# Fitting a Nanobody to a Strand and Its Neighboring Helix

How does a binder satisfy backbone hydrogen-bonding groups, greasy side chains and scattered charges all at once? That is the problem at this site on an SRPBCC domain-containing protein from Bacteroidota, where strand and helix residues form a mixed surface.

Target sequence: MKEKFVIQVLLKTSAKVLESKISTPAGLGEWFCEDVNEREGHYFFKWDNHEEKAALLAHKPFQFIRFKWSEDEENNLDTFFEIATEKDALTSNITLVITDFSYPEDKDNSVMMWEQQIVKLRRLIGS

Starting nanobody: EVQLVESGGGLVQPGGSLTLSCAASGFTFSRYAMAWYRQAPGKKRELVAGIFTGGVTIYMDSVKGRFTISRDNAKNSVYLQMNSLRAEDTAVYYCATDDREIVVYYEGDPSGLLWGQGTLVTVSS

Structure prediction before any mutation:
């Protein structure tokens, strides 16, 4: 059974810049994976040796974008992954909030992969 | 020395309320995310609520709307207001902190967190 985990990190960036990197195929292909193609609400995320398909579940600009891995849907798992942003009213900082699911035995690896992706995102946006 | 000290646990009837407190020392509190976890007998420790340095909160679905996490950086303290308590809320409640820039909250049993000693909450008629 997959378990939820949430990752939070402070980013020093504008909402407009961050939105462009998290809510477009071109933006996601710069940090989340190597290349992204989108067709009729289906996202095809590419890494060196493989491609993973996900459905877009919901998108509220400047708030969140949520996906469902096709493999998880095929296995009837009640999961998703989500990239969300929250702006601090008193500063220019934005909290990136990622929600994802993993099997307990895979959780450390899943978190490490997200951490590596976040490092790439920080370098991309100069944060 | 980093210390987290929970207090405020006790016996309460279903539908009742409790406020848990966690006093932190030995680190720059305002720079760290804080969380409450709980562990019921025979169960894994599970996330209850978390609060990030800028005040962004998260809650487990089972407590959303009933529990409120808050922090007071001037007092180096984090609180959990628990309302409409149910028998299934019976557990040892732990204050936790993560000293990393990238903070992770697990629904299941977490790793890499710094823990307090816990405070027992019993909800029983």
């Amino acid at each position: 059974m997959k378990e939820k985990f949430v990752i939070q990190v402070l980013l020093k960036t504008s909402a407009k810049v961050l939105e462009s990197k998290i809510s477009t195929p071109a933006g996601l292909g710069e940090w989340f994976c190597e290349d992204v193609n989108e067709r009729e609400g289906h996202y095809f995320f590419k890494w060196d040796n493989h491609e993973e398909k996900a459905a877009l579940l919901a998108h509220k600009p400047f708030q969140f974008i949520r996906f469902k891995w096709s493999e998880d849907e095929e296995n009837n798992l009640d999961t998703f992954f989500e990239i969300a942003t929250e702006k601090d009213a008193l500063t220019s900082n934005i909290t990136l909030v990622i929600t994802d699911f993993s099997y307990p035995e895979d959780k450390d690896n899943s978190v490490m992969m997200w951490e590596q992706q976040i490092v790439k995102l920080r370098r991309l946006i100069g944060s | 020395e980093v210390q987290l000290v929970e207090s405020g646990g006790g016996l309460v009837q279903p539908g009742g309320s409790l406020t848990l407190s966690c006093a932190a020392s030995g680190f720059t509190f305002s720079r760290y995310a804080m969380a409450w976890y709980r562990q019921a007998p025979g169960k894994k420790r599970e996330l209850v609520a978390g609060i990030f340095t800028g005040g962004v909160t998260i809650y487990m679905d089972s407590v959303k709307g009933r529990f409120t996490i808050s922090r007071d950086n001037a007092k180096n303290s984090v609180y959990l207001q628990m309302n409409s308590l149910r028998a299934e809320d019976t557990a040892v409640y732990y204050c936790a902190t993560d000293d990393r820039e990238i903070v992770v909250y697990y629904e299941g049993d977490p790793s890499g967190l710094l823990w307090g000693q816990g405070t027992l909450v019993t909800v029983s008629s």

All structures and outcomes here come from a predictive model, and none has been measured. Numbering is sequential along each chain, not an antibody scheme. Each candidate is compared with the template, the best design so far.

## 1. Y105S and E107D

Q: In the binder's CDR3 loop, Tyr105 pairs backbones with target Val6 and touches Gln8, while Glu107 pairs with target Lys4. What do Y105S and E107D do?

A: Predicted binding is reduced, and the model cannot place the binder reliably. Shorter side chains may support the pairing less well, though either swap could be responsible.

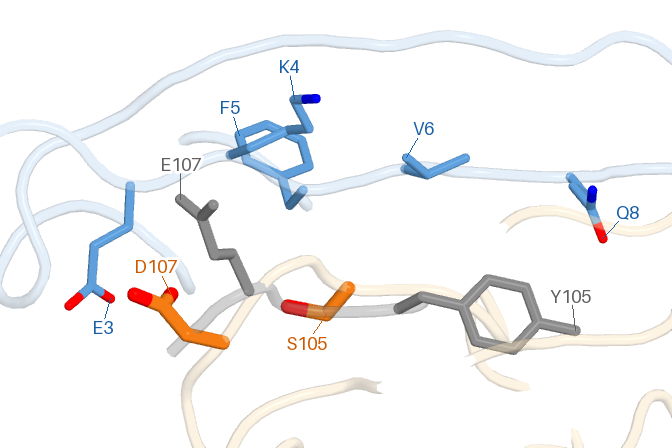
Y105S and E107D laid onto the earlier pose, with old side chains gray, new ones orange, and target residues including Lys4, Val6 and Gln8 blue. Each close-up shows one of several predicted models, with close polar atoms joined by dashes; a bond that most other predictions lack is treated as absent in the text.

## 2. R100S

Q: Binder Arg100 only grazes target Glu115. Does R100S matter?

A: Predicted binding is essentially unchanged, so the template stays. Serine makes no lasting contact, and the arginine probably contributes little.

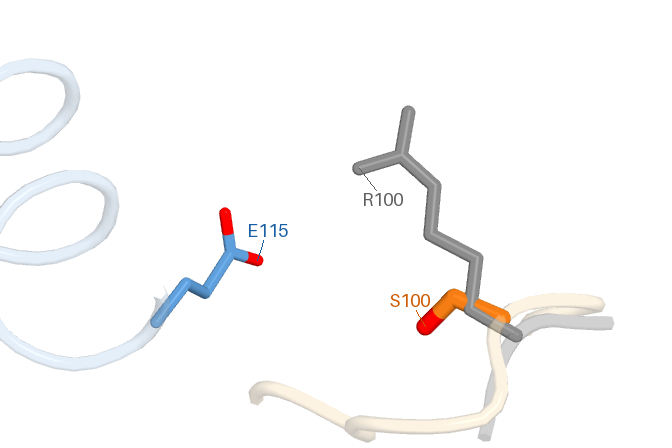
R100S beside target Glu115.

## 3. F52D and G108Y

Q: Phe52 in CDR2 lies against target Gln8, Val9, Leu10 and Thr95, and Gly108 in CDR3 brushes target Glu3. What follows from F52D with G108Y?

A: The modelled interface improves greatly, and this candidate becomes the template. Asp52 keeps only the Gln8 contact, while Tyr108 rests against Glu3 and hydrogen-bonds through its backbone to target Lys107. Binder Lys44 gains a salt bridge to Glu3, and binder Val56 and Tyr105 gain hydrogen bonds to Gln8. Removing one ring may free room around Gln8 while adding another extends the interface, but their shares cannot be separated.

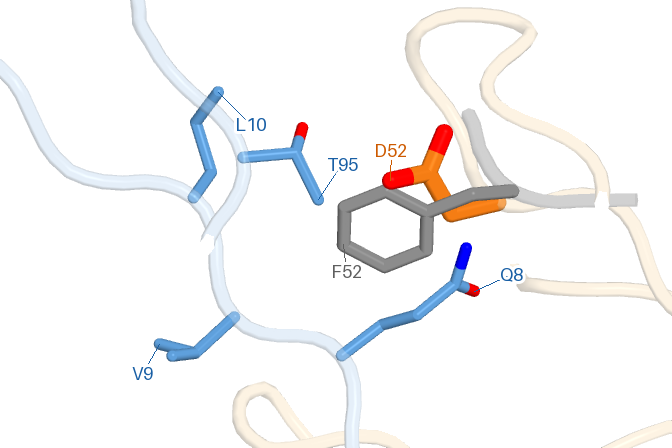
F52D with target Gln8, Val9, Leu10 and Thr95.

## 4. V104M

Q: Val104 in CDR3 nestles against Ile7 on the target's strand and Val111 on its helix. How does V104M fare?

A: The candidate is far less likely to bind, by the model. No dependable pose emerges, suggesting that this space suits compact valine better than long methionine.

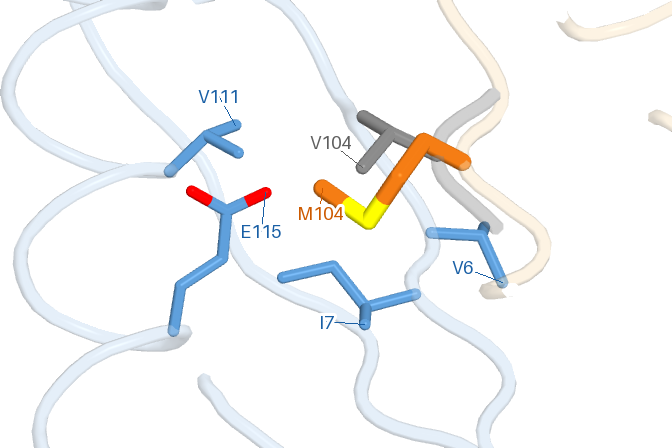
V104M laid onto the earlier pose, near target Val6, Ile7, Val111 and Glu115.

## 5. R100T and E107D

Q: Binder Arg100 skims target Glu115, and binder Glu107 hydrogen-bonds to the backbone of target Lys4. What about R100T with E107D?

A: The modelled interface deteriorates sharply, and the binder's placement becomes uncertain. Since position 100 tolerates serine, suspicion falls on Asp107, one carbon shorter than glutamate, though threonine is untested alone.

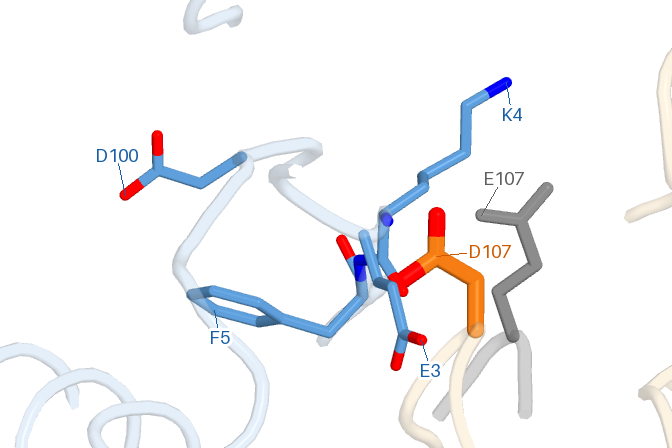
E107D laid onto the earlier pose, near target Glu3, Lys4, Phe5 and Asp100.

## 6. Y106T and E107N

Q: Binder Tyr106 contacts the target helix at Lys107 and Val111 and hydrogen-bonds to its Asp108, while binder Glu107 holds target Lys4. What do Y106T and E107N bring?

A: They are predicted to diminish binding greatly. No trustworthy pose remains, perhaps because the holds on helix and strand loosen together.

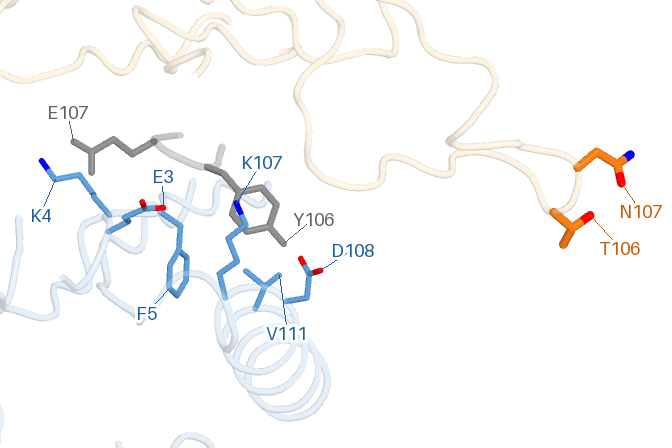
Y106T and E107N laid onto the earlier pose, near target Lys4, Lys107, Asp108 and Val111.

## 7. T57P

Q: Thr57 in CDR2 lightly touches target Gln8 and Glu86. What is the effect of T57P?

A: Predicted binding is improved, and the swap joins the template. Pro57 merely brushes Gln8, so contacts do not explain the gain. Proline restricts the backbone and may steady its neighbors.

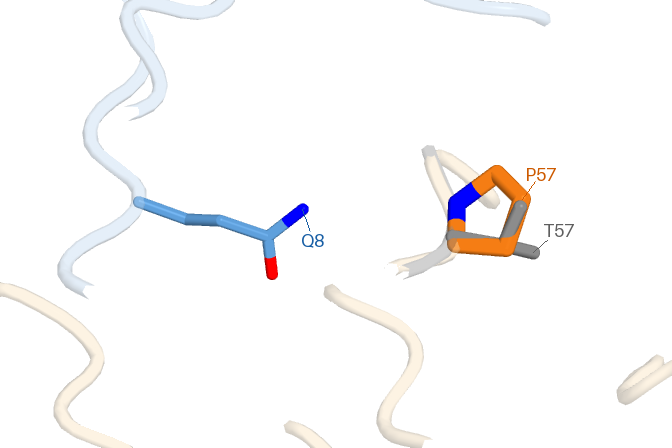
T57P beside target Gln8.

## 8. L113D

Q: Leu113 in CDR3 has no persistent contact with the target. Does L113D change anything?

A: The modelled interface improves, and the swap is kept. Asp113 has no regular partner either, so any effect is presumably indirect, through loop shape or charge.

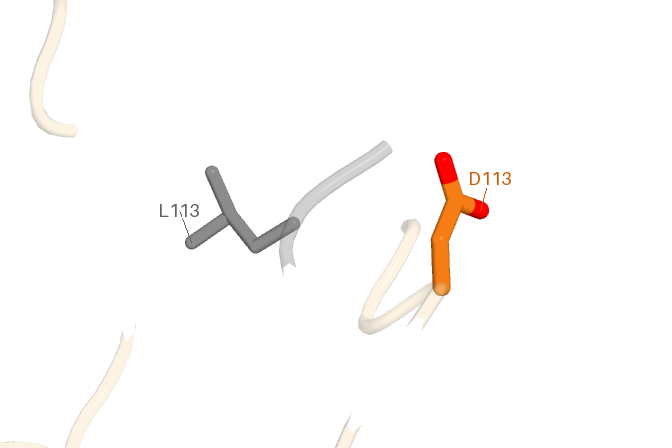
L113D with the old binder laid onto the new pose and no target residue close enough to draw.

## 9. V103L and Y108H

Q: Binder Val103 pairs backbones with target Gln8, and binder Tyr108 meets target Glu3 and Lys107. Where do V103L and Y108H lead?

A: Predicted binding is greatly reduced. Both positions keep their contacts, and Leu103 even adds packing against Gln8, so the contacts explain neither the loss nor which swap causes it.

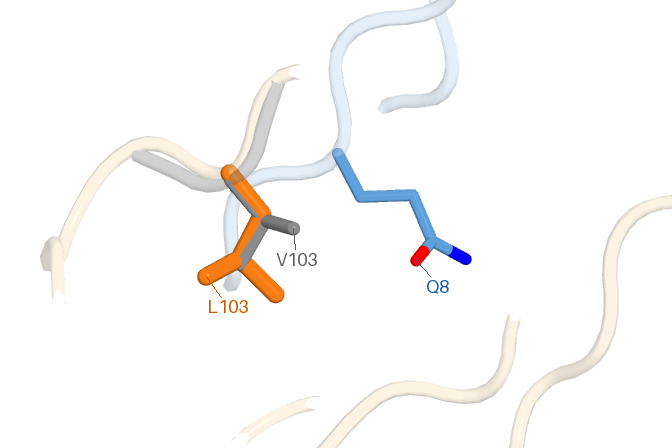
V103L beside target Gln8.

## 10. Y32N

Q: Tyr32 in CDR1 makes no sustained contact with the target. How does the model respond to Y32N?

A: The swap is predicted to boost binding and enters the template. Asn32 also stays off the target, leaving the reason unclear.

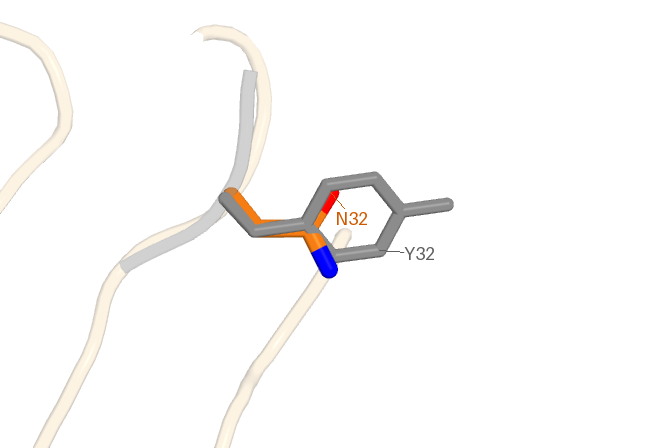
Y32N, with no target residue close enough to draw.

## 11. I58N

Q: Ile58 in CDR2 sits against target Val6 and Gln8. What happens with I58N?

A: The modelled interface deteriorates badly. Asn58 hardly reaches either residue. Although binder Asp52 trades packing for a hydrogen bond to Gln8, binder Val56 loses its own bond there, and binder Met60 leaves target Lys4. A polar amide probably covers Val6 poorly.

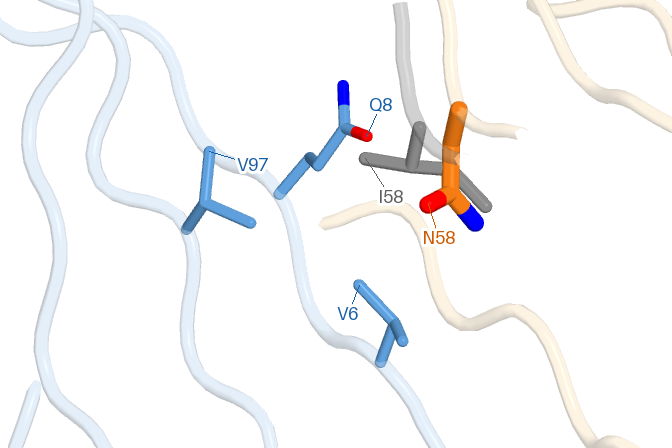
I58N with target Val6, Gln8 and Val97.

## 12. I58F and V103L

Q: Binder Ile58 covers target Val6 and Gln8, and binder Val103 bonds to the Gln8 backbone. How do I58F and V103L compare?

A: By the model, this candidate is much less likely to bind. Leu103 keeps the backbone bond, while Phe58 retains Val6 but loses Gln8. A flat ring may fit less well than a branched chain, though V103L could also contribute.

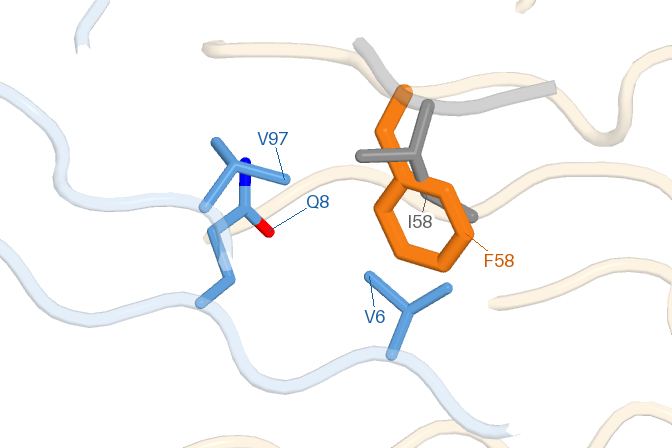
I58F with target Val6, Gln8 and Val97.

## 13. V56Q and E107D

Q: Val56 in CDR2 touches target Glu86 and Thr95 and bonds through its backbone to Gln8, while binder Glu107 pairs with target Lys4. What comes of V56Q with E107D?

A: Predicted binding is steeply reduced, with no reliable pose. Every candidate carrying Asp107 shows this uncertain placement, which implicates it without clearing the longer, polar Gln56.

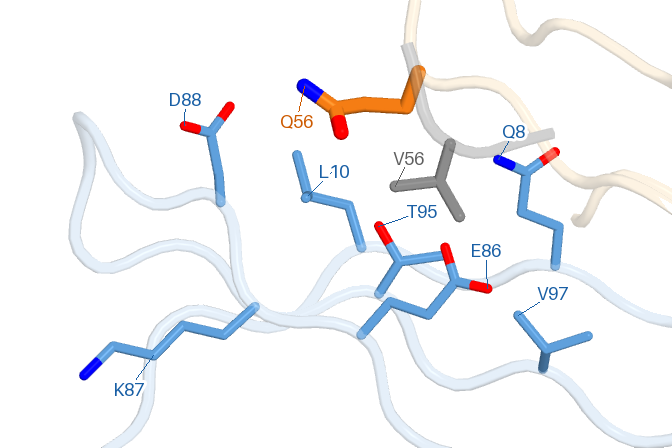
V56Q among target residues including Gln8, Leu10, Glu86 and Thr95.

## 14. Y106F and Y108H

Q: Binder Tyr106 now touches target Phe5, Lys107 and Val111 and hydrogen-bonds to target Asp108, while binder Tyr108 leans on target Glu3. What do Y106F and Y108H do?

A: The modelled interface deteriorates severely. Both rings keep their packing, but the Asp108 bond disappears, as does a salt bridge from binder Asp61 to target Lys4. The missing hydroxyl at 106 is a plausible cause, yet Y108H also accompanies the loss in candidate 9.

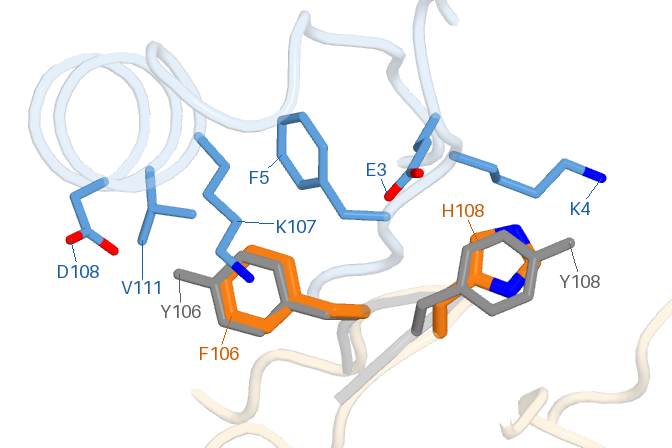
Y106F and Y108H near target Glu3, Phe5, Lys107, Asp108 and Val111.

## 15. G54L and G112F

Q: Gly54 in CDR2 just reaches target Asp88, and Gly112 in CDR3 has no stable target partner. How do G54L and G112F fare?

A: Predicted binding is improved, and both pass into the template. Leu54 settles against target Leu10, Asp88 and Asn93, while Phe112 finds no lasting contact. Binder Asp109 gains a salt bridge to target Lys107, and binder Tyr106 leaves target Phe5. Leucine's added packing is the likelier explanation, but it is not tested alone.

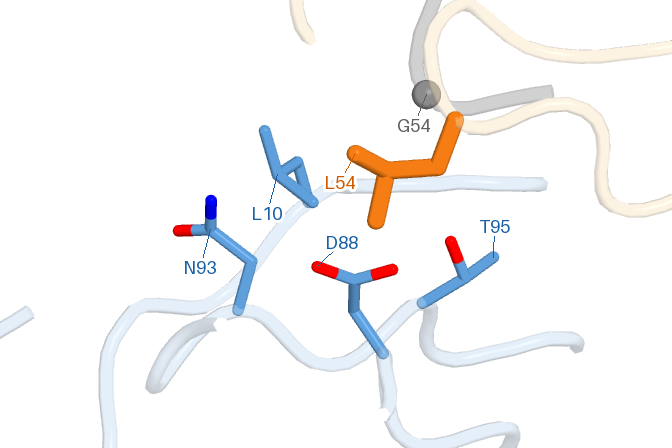
G54L with target Leu10, Asp88, Asn93 and Thr95.

## 16. I58Y

Q: Binder Ile58 still spans target Val6 and Gln8. What does I58Y do?

A: It is predicted to diminish binding substantially, so the template stands. Tyr58 keeps only Val6. Despite new bonds to target Glu3 and Lys107 elsewhere, binder Asp52 loses its Gln8 packing and Thr95 hydrogen bond, and binder Leu54 loses target Asn93. The bulky ring probably displaces CDR2.

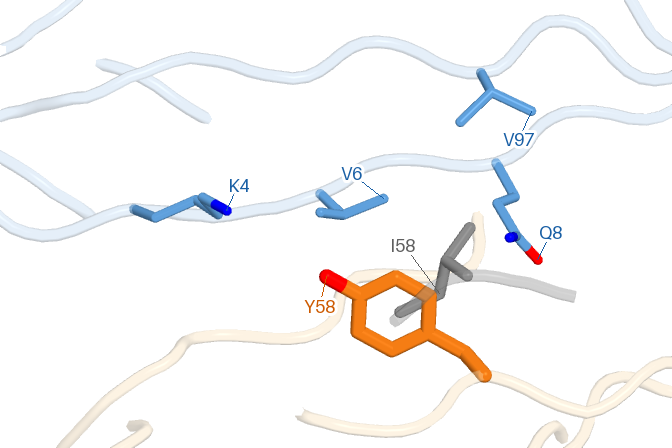
I58Y with target Lys4, Val6, Gln8 and Val97.

## What this target asks of a binder

The best design overall is candidate 15, carrying Y32N, F52D, G54L, T57P, G108Y, G112F and L113D. Its pose is confidently modelled, and predicted binding is greatly improved over the start.

Final sequence: EVQLVESGGGLVQPGGSLTLSCAASGFTFSRNAMAWYRQAPGKKRELVAGIDTLGVPIYMDSVKGRFTISRDNAKNSVYLQMNSLRAEDTAVYYCATDDREIVVYYEYDPSFDLWGQGTLVTVSS

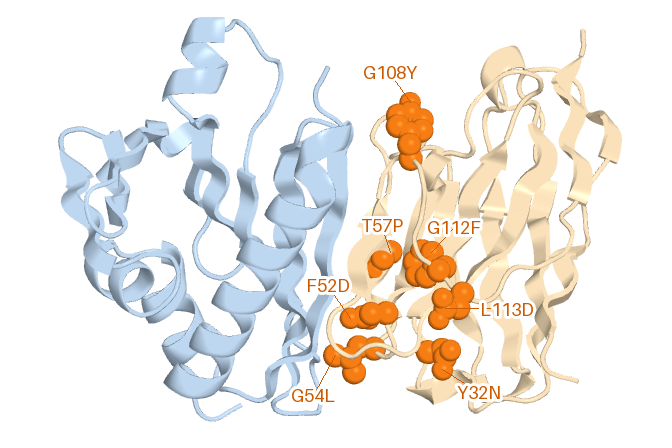
The final complex, with the target pale blue, the binder pale orange and side chains that differ from the start as orange spheres.

The predictions favor a CDR3 that runs along the target's strand, with binder Val103, Tyr105 and Glu107 pairing backbones with target Gln8, Val6 and Lys4. Toward the helix, they favor hydrophobic binder Ile102, compact Val104, and a Tyr106 able to hydrogen-bond to target Asp108. Acidic binder Glu101 and Asp109 meet target Arg122 and Lys107, while binder Tyr108 covers target Glu3.

In CDR2, the favored pattern is small, polar Asp52 near target Gln8 and Thr95, aliphatic side chains at 54, 56 and 58, and proline at 57. Away from the contacts, polar binder Asn32 and Asp113 also help predicted binding.

The model's clearest warnings are against methionine at binder position 104 and polar or aromatic replacements for Ile58. Shortening Glu107, enlarging Val103 and replacing the tyrosines at 105, 106 or 108 also look unfavorable, although that evidence comes only from paired swaps.